Client: The target is the pre-rRNA-processing protein TSR2 homolog from Pentapetalae.

Target sequence: MEPINVEKSRHGCLEQGISAVLSRWNGLEMAVQNQWGGRDSTRKAQQLSADILSWFSQSKAPPYVEDLENLLHERMLLSFNTDIEDGSIEEISNLNLECGRTIDDCT

Starting nanobody: QVQLVESGGGLVQAGGSLRLSCAASGITFSDVSMAWYRQDPGKQRALVARIYRNGPTIYDDSVKGRFTISRDNAKNTVHLQMNSLKPEDTAVYYCNAYDYYYRRDYWGQGTQVTVSS

This is the structural model for those sequences.
Amino acid sequence: MEPINVEKSRHGCLEQGISAVLSRWNGLEMAVQNQWGGRDSTRKAQQLSADILSWFSQSKAPPYVEDLENLLHERMLLSFNTDIEDGSIEEISNLNLECGRTIDDCT
Amino acid sequence: QVQLVESGGGLVQAGGSLRLSCAASGITFSDVSMAWYRQDPGKQRALVARIYRNGPTIYDDSVKGRFTISRDNAKNTVHLQMNSLKPEDTAVYYCNAYDYYYRRDYWGQGTQVTVSS
């Protein structure tokens, strides 16, 4: 067993999963492409990915989906001045939670 | 009859520290997320830091590494430790509680933080 870097390997896998989920989020893609967050729109989207990853790393119990929905909603409103109401926040939140549940399946 | 009462604001020189506190009453503290917001004159309130019910925290980029949010569920308090303060940190700081069941924000009255150069 190689305990060195096992946690880093799982962290990298989770990061890739979160990034993949966010890359499929049309609302975020539109916000970045149209620079609704200003010149820093790409960096703000990268920060969102980092915030979700940090959120999972800090959770000591199964996270509530509502907390992640609130994080996503708040970031879109504050970083991109965008109020997303099309149901995609719930969809993206559930996909990110699935990433956290399946981290051991990463190879 | 939810009340959020901030304290700990004041005047401090750049490089200094302040610790903001917010005492909550009239809510079930374990059911809410707690946050600190700031407001500059003529602007909307902006999130500084949030701490969720099960412990995760998020921070605005401008304060990461300098500010730490924490909560004490036994005392129904939330704190913001503000280190390495800069003049840009000058603002009115508000305590916020978000109740997920009722989908409602509660706000304190605000405490002024002023950082002199």

Consultant: Every structure and outcome here is computed, and none has been confirmed by experiment.

Client: Numbering sequentially along each chain, the first mutant is N54→Q/Y100→H. In the nanobody's CDR2, N54 only grazes the target's S59–P63 loop and D67. Y100, in CDR3, lies against target E66, D67 and N70 and hydrogen-bonds to D67. True or false: this pair would favor binding.

Consultant: True, as predicted, and it becomes the working design. Q54 hydrogen-bonds to the target backbone at P62 and Y64 and rests on Y64, while H100 keeps the bond to D67. Glutamine's extra carbon probably brings its amide within reach of the loop, though neither mutation is tested alone.

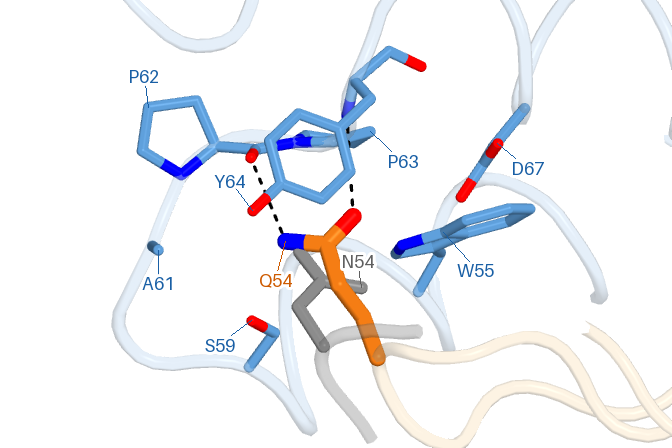
N54→Q beside target P62, Y64 and D67, with the old side chain gray, the new one orange and target residues blue. The close-ups each come from a single predicted structure, whose polar contacts are dashed; some don't hold up in repeat predictions, and the text doesn't count them.

Client: Next is Q54→R/I58→L. Q54 holds that loop, and I58, also in CDR2, touches target E74. What's the verdict?

Consultant: Unfavorable: predicted binding is weaker, with no reliable placement on the target. Arginine may be too long to reproduce the amide's bonds, but either mutation could be responsible.

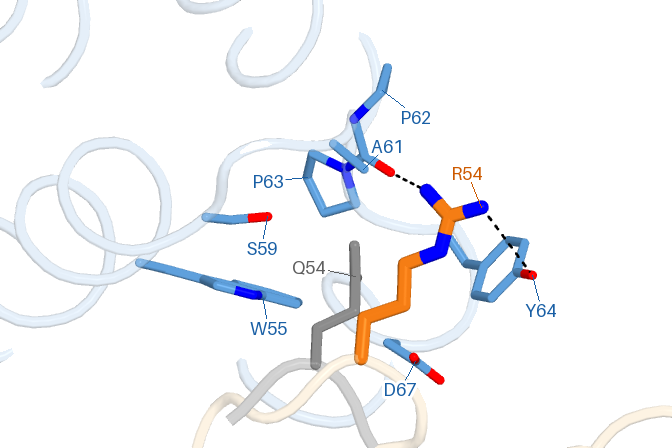
Q54→R near target W55, P62 and Y64.

Client: Does Q54→I alone, replacing the amide bonded to target P62 and Y64, lose affinity?

Consultant: Yes, predicted affinity falls sharply, and the pose becomes uncertain. Isoleucine's side chain cannot hydrogen-bond, which suggests that this loop needs a polar partner.

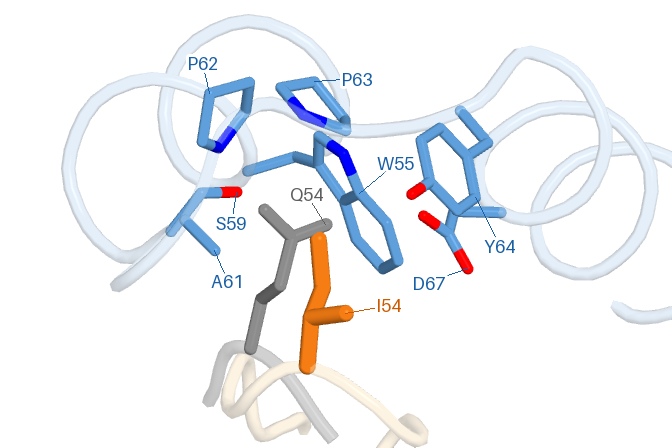
Q54→I near target P62, P63 and Y64.

Client: True or false: Q54→G/I58→L, changing the residues on the target's loop and E74, would favor binding.

Consultant: False; it is expected to disfavor binding strongly, and no clear pose emerges. Glycine leaves nothing to reach the loop and may loosen CDR2, although leucine's share is unresolved.

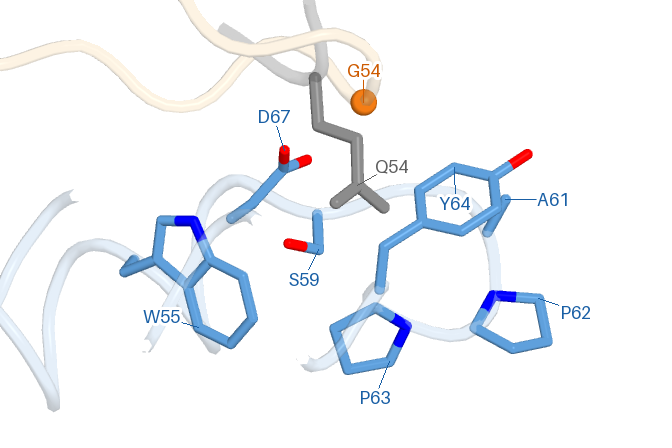
Q54→G near target A61, P62 and Y64.

Client: What's the verdict on Q54→W/P56→W? Besides the loop-binding glutamine, it replaces a CDR2 proline that sits against target W55.

Consultant: Unfavorable: much weaker modelled binding, without a dependable complex. Such large rings could crowd the area around target W55 and Y64.

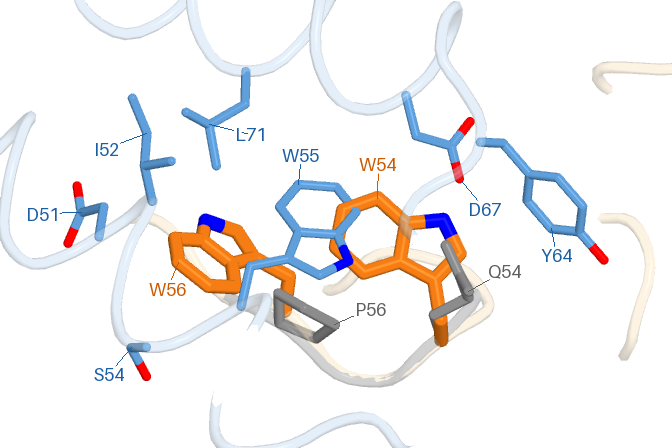
Q54→W/P56→W laid onto the working design's pose, near target W55, Y64 and D67.

Client: Does D31→R/Q54→R lose affinity? D31, in CDR1, has no consistent contact, while Q54 bonds to the target loop.

Consultant: Yes, heavily in the prediction, which cannot settle on a pose. Both mutants with R54 fall behind, so losing the glutamine is the likelier cause, though D31→R may contribute.

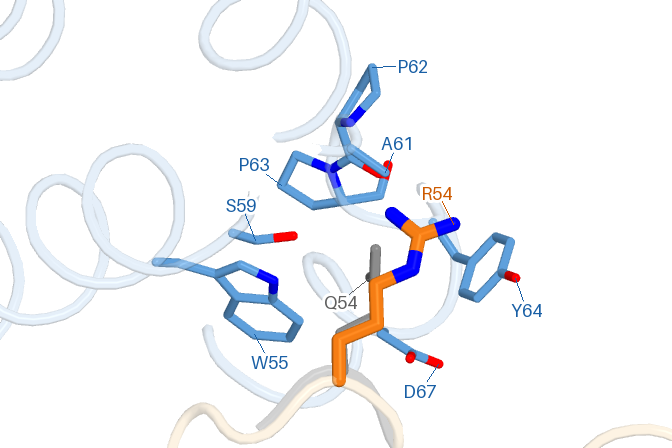
Q54→R laid onto the working design's pose, near target P62, Y64 and D67.

Client: Now Y52→H/Y98→S. In CDR2, Y52 nestles among target W55, D67, N70 and L71, hydrogen-bonding to E74 and the L71 backbone. Y98, in CDR3, just brushes target N70. True or false: this would favor binding.

Consultant: False; computed binding is far weaker and the arrangement unreliable. Histidine is probably too short to match both tyrosine's packing and its hydroxyl bonds, but serine's effect is not separated.

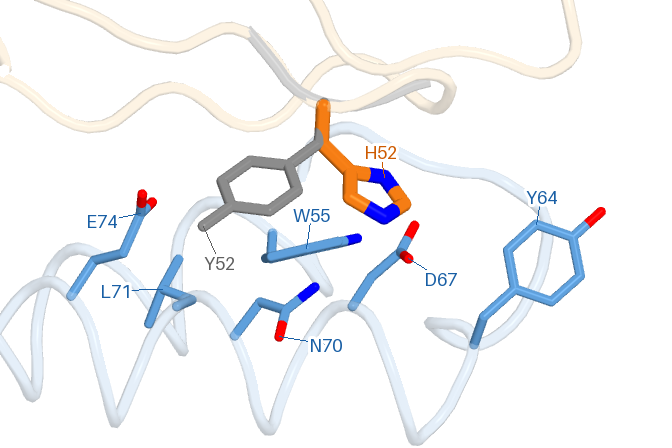
Y52→H laid onto the working design's pose, among target W55, N70, L71 and E74.

Client: And the verdict on Y52→I alone, at that same site between target W55 and E74?

Consultant: Unfavorable: predicted binding drops steeply, with no convincing pose. The tyrosine itself therefore matters, presumably because isoleucine offers neither a flat ring nor a hydroxyl.

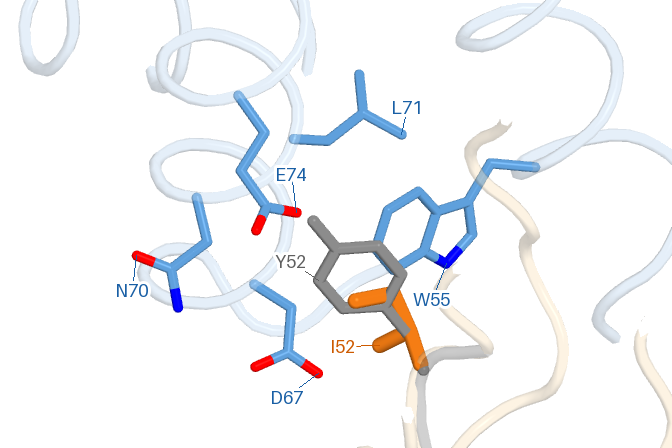
Y52→I laid onto the working design's pose, among target W55, D67, L71 and E74.

Client: R53, in CDR2, leans on target Y64 and forms a salt bridge with D67. Does R53→H lose affinity?

Consultant: Yes, a large loss is predicted, and the placement is doubtful. Histidine is shorter and mostly uncharged at neutral pH, so it probably cannot keep the salt bridge.

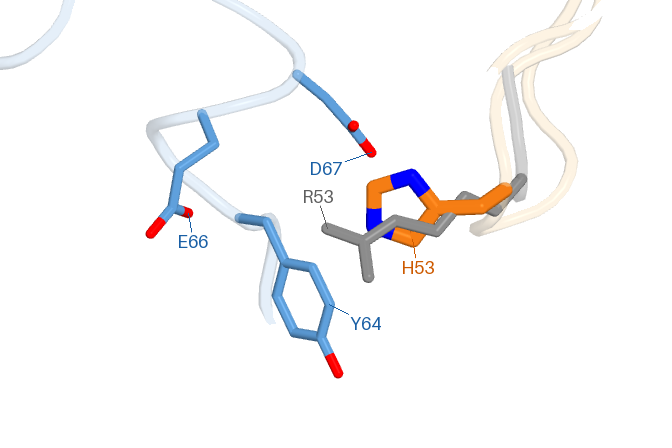
R53→H near target Y64, E66 and D67.

Client: True or false: Q54→Y, at the position bonded to target P62 and Y64, would favor binding.

Consultant: False; modelled binding is much weaker and no pose is trustworthy. Tyrosine can hydrogen-bond, so polarity alone seems insufficient. The loop appears to suit an amide of glutamine's length.

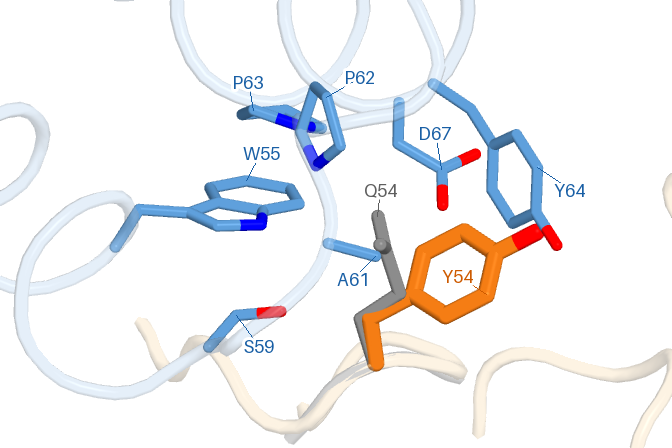
Q54→Y laid onto the working design's pose, near target P62, P63 and Y64.

Client: What's the verdict on Y52→H/P56→L? Both original residues touch target W55, and Y52 also bonds to L71 and E74.

Consultant: Unfavorable: far weaker predicted binding, with the docking unresolved. Losing the tyrosine could be enough, so this says little about leucine.

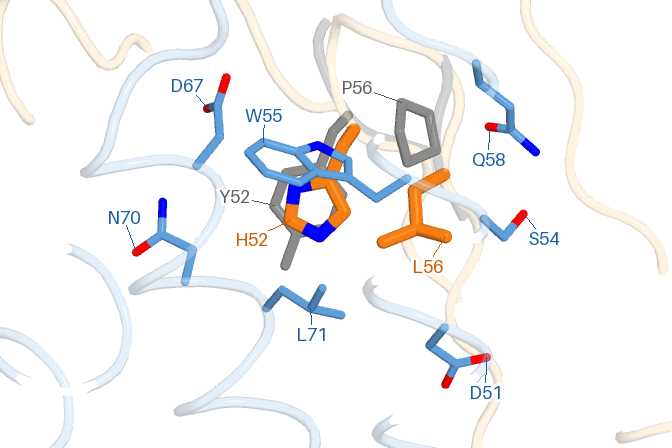
Y52→H/P56→L near target W55, D67, N70 and L71.

Client: Does Y52→R/Y98→F lose affinity? It changes the tyrosine bonded to target L71 and E74 and the one skimming N70.

Consultant: Yes, the expected loss is large, and no firm pose appears. Arginine might seem suited to the nearby acids, but it probably cannot fit as the ring does. The milder Y98→F is not judged separately.

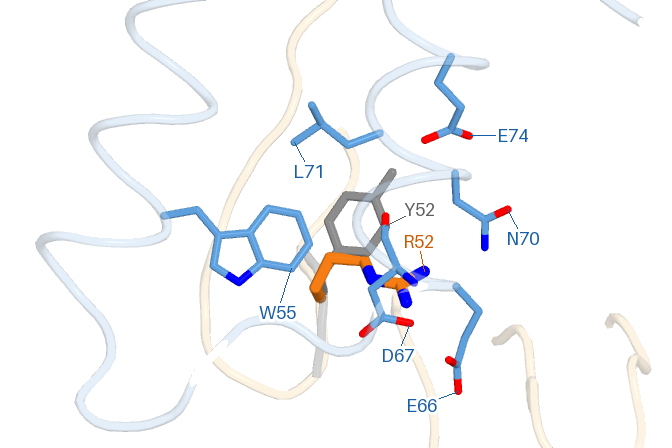
Y52→R laid onto the working design's pose, near target E66, D67, N70 and E74.

Client: True or false: Y52→I/Q54→M, replacing the side chains bonded to the target's helix and loop, would favor binding.

Consultant: False; it strongly disfavors computed binding and leaves the pose undetermined. Methionine is about glutamine's size without the amide, but Y52→I already does great harm alone, so its effect is masked.

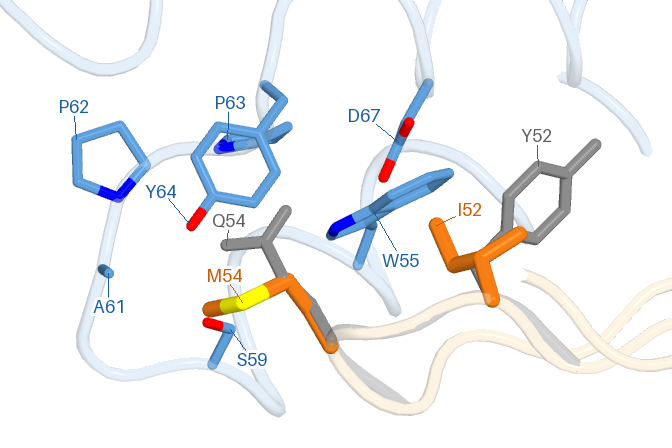
Y52→I/Q54→M laid onto the working design's pose, near target W55, P62, Y64 and D67.

Client: What's the verdict on P56→I/I58→G, whose original residues rest on target W55 and E74 respectively?

Consultant: Unfavorable: binding is predicted to be much weaker, with no credible complex. Removing proline and adding glycine could make CDR2 floppier, and position 58 loses its packing surface. Either might explain it.

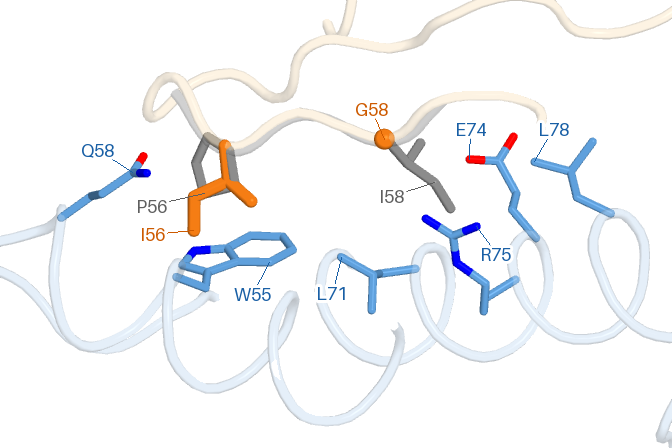
P56→I/I58→G laid onto the working design's pose, near target W55, L71, E74 and L78.

Client: Does P56→W by itself, against target W55, lose affinity?

Consultant: Yes, modelled affinity drops greatly, and the orientation is uncertain. Every mutant lacking this proline fares badly, which suggests that its compact ring fits W55 or holds CDR2 in shape.

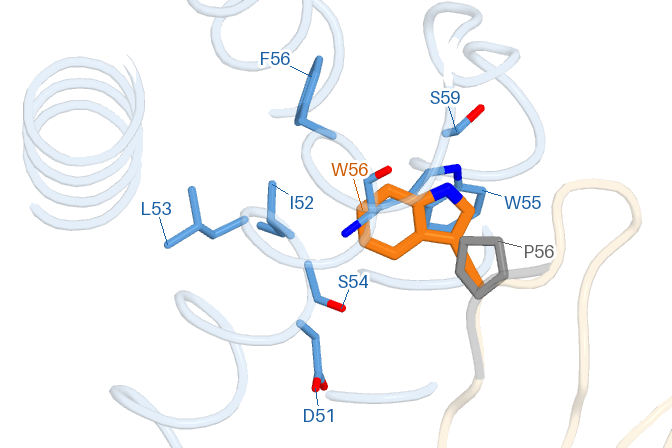
P56→W laid onto the working design's pose, near target S54, W55 and F56.

Client: Y59, in CDR2, hydrogen-bonds through its backbone to target R75. True or false: Y59→Q would favor binding.

Consultant: True, by prediction, and Q59 joins the working design. The backbone bond remains, while framework D60 now touches target L78 and framework D61 hydrogen-bonds to target S79. The glutamine side chain adds no contact, so the benefit may be indirect, through a shift of the neighboring segment.

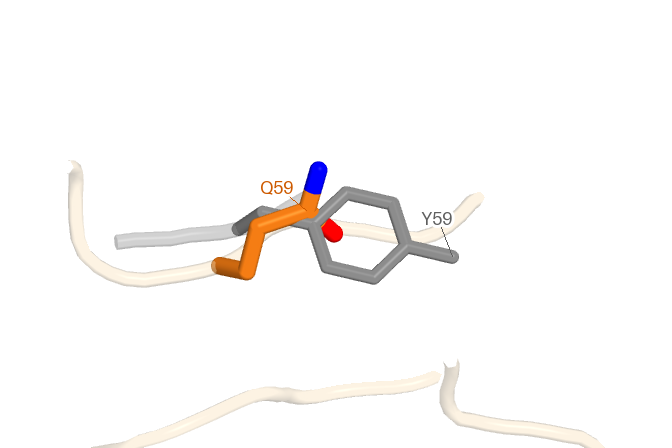
Y59→Q, with no target residue close enough to be drawn.

Client: What's the verdict on Q54→G/I58→L in this background? Q54 now bonds to target W55 as well as the loop, and I58 lies against target L71, E74, R75 and L78.

Consultant: Unfavorable: far weaker predicted binding, again without a secure pose. Q59 does not rescue the pair, perhaps because nothing replaces the bonds of Q54.

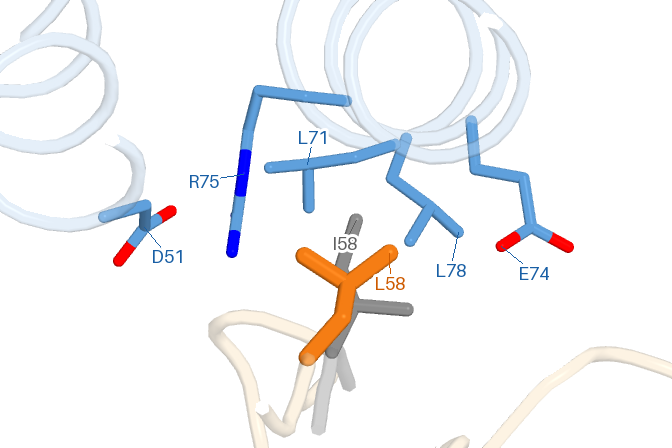
I58→L near target L71, E74, R75 and L78.

Client: Does I58→L/Y98→K lose affinity? I58 covers that same helical patch, and Y98 now makes only glancing contact with target E66.

Consultant: No, it gains substantially in predicted affinity, and both mutations are kept. L58 touches the same residues as isoleucine, and K98 merely grazes target N70. Elsewhere, Y52 gains a hydrogen bond to target N70, R53 a salt bridge with E66, and H100 contact with E66.

Lysine's charge may suit this acidic surface, or leucine may seat the nanobody better; the credit cannot be divided. Since leucine is acceptable here, the earlier losses with I58→L probably trace to position 54.

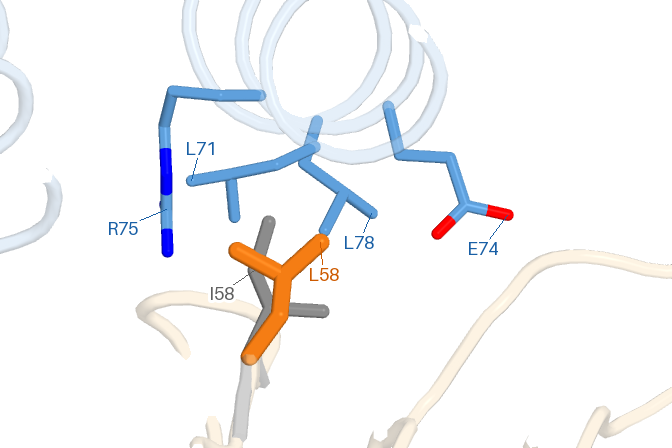
I58→L against target L71, E74, R75 and L78.

Client: Which design is best overall?

Consultant: That one, carrying N54→Q/I58→L/Y59→Q/Y98→K/Y100→H. Its predicted binding is far better than the starting nanobody's, and its interface is confidently modelled.

Final sequence: QVQLVESGGGLVQAGGSLRLSCAASGITFSDVSMAWYRQDPGKQRALVARIYRQGPTLQDDSVKGRFTISRDNAKNTVHLQMNSLKPEDTAVYYCNAKDHYYRRDYWGQGTQVTVSS

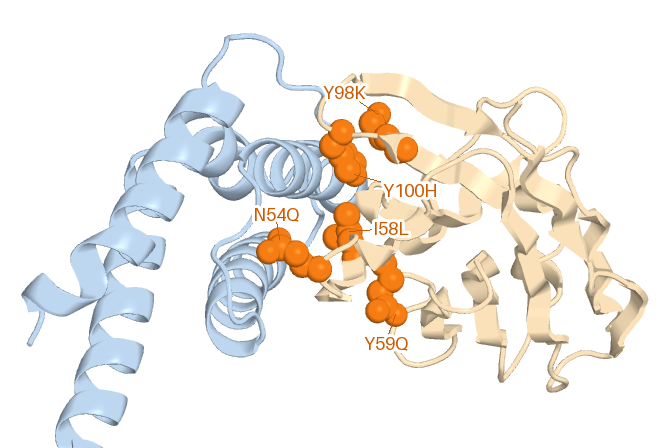
The final complex, with the target pale blue, the nanobody pale orange and side chains that differ from the start as orange spheres.

Client: So what does this target want from a binder?

Consultant: The predictions favor an interface carried mainly by CDR2. They want tyrosine at 52 to pack by target W55 and L71 and bond to N70 and E74, and arginine at 53 to pair with E66 and D67. Glutamine at 54 reaches the target backbone at P62 and Y64, compact proline at 56 meets W55, and an aliphatic side chain at 58 covers the helix from L71 to L78.

Around that core, they favor Q59, with K98 and H100 supported only as parts of paired mutations. The nanobody's R50 pairs with target E74, and its D61 with target K44 and R75, though neither is varied here.

They argue against replacing Y52, trading R53 for histidine, putting greasy, aromatic or glycine residues at 54, and adding bulk at 56. The predicted gains come from mutants that leave Y52, R53 and P56 intact and place or keep glutamine at 54.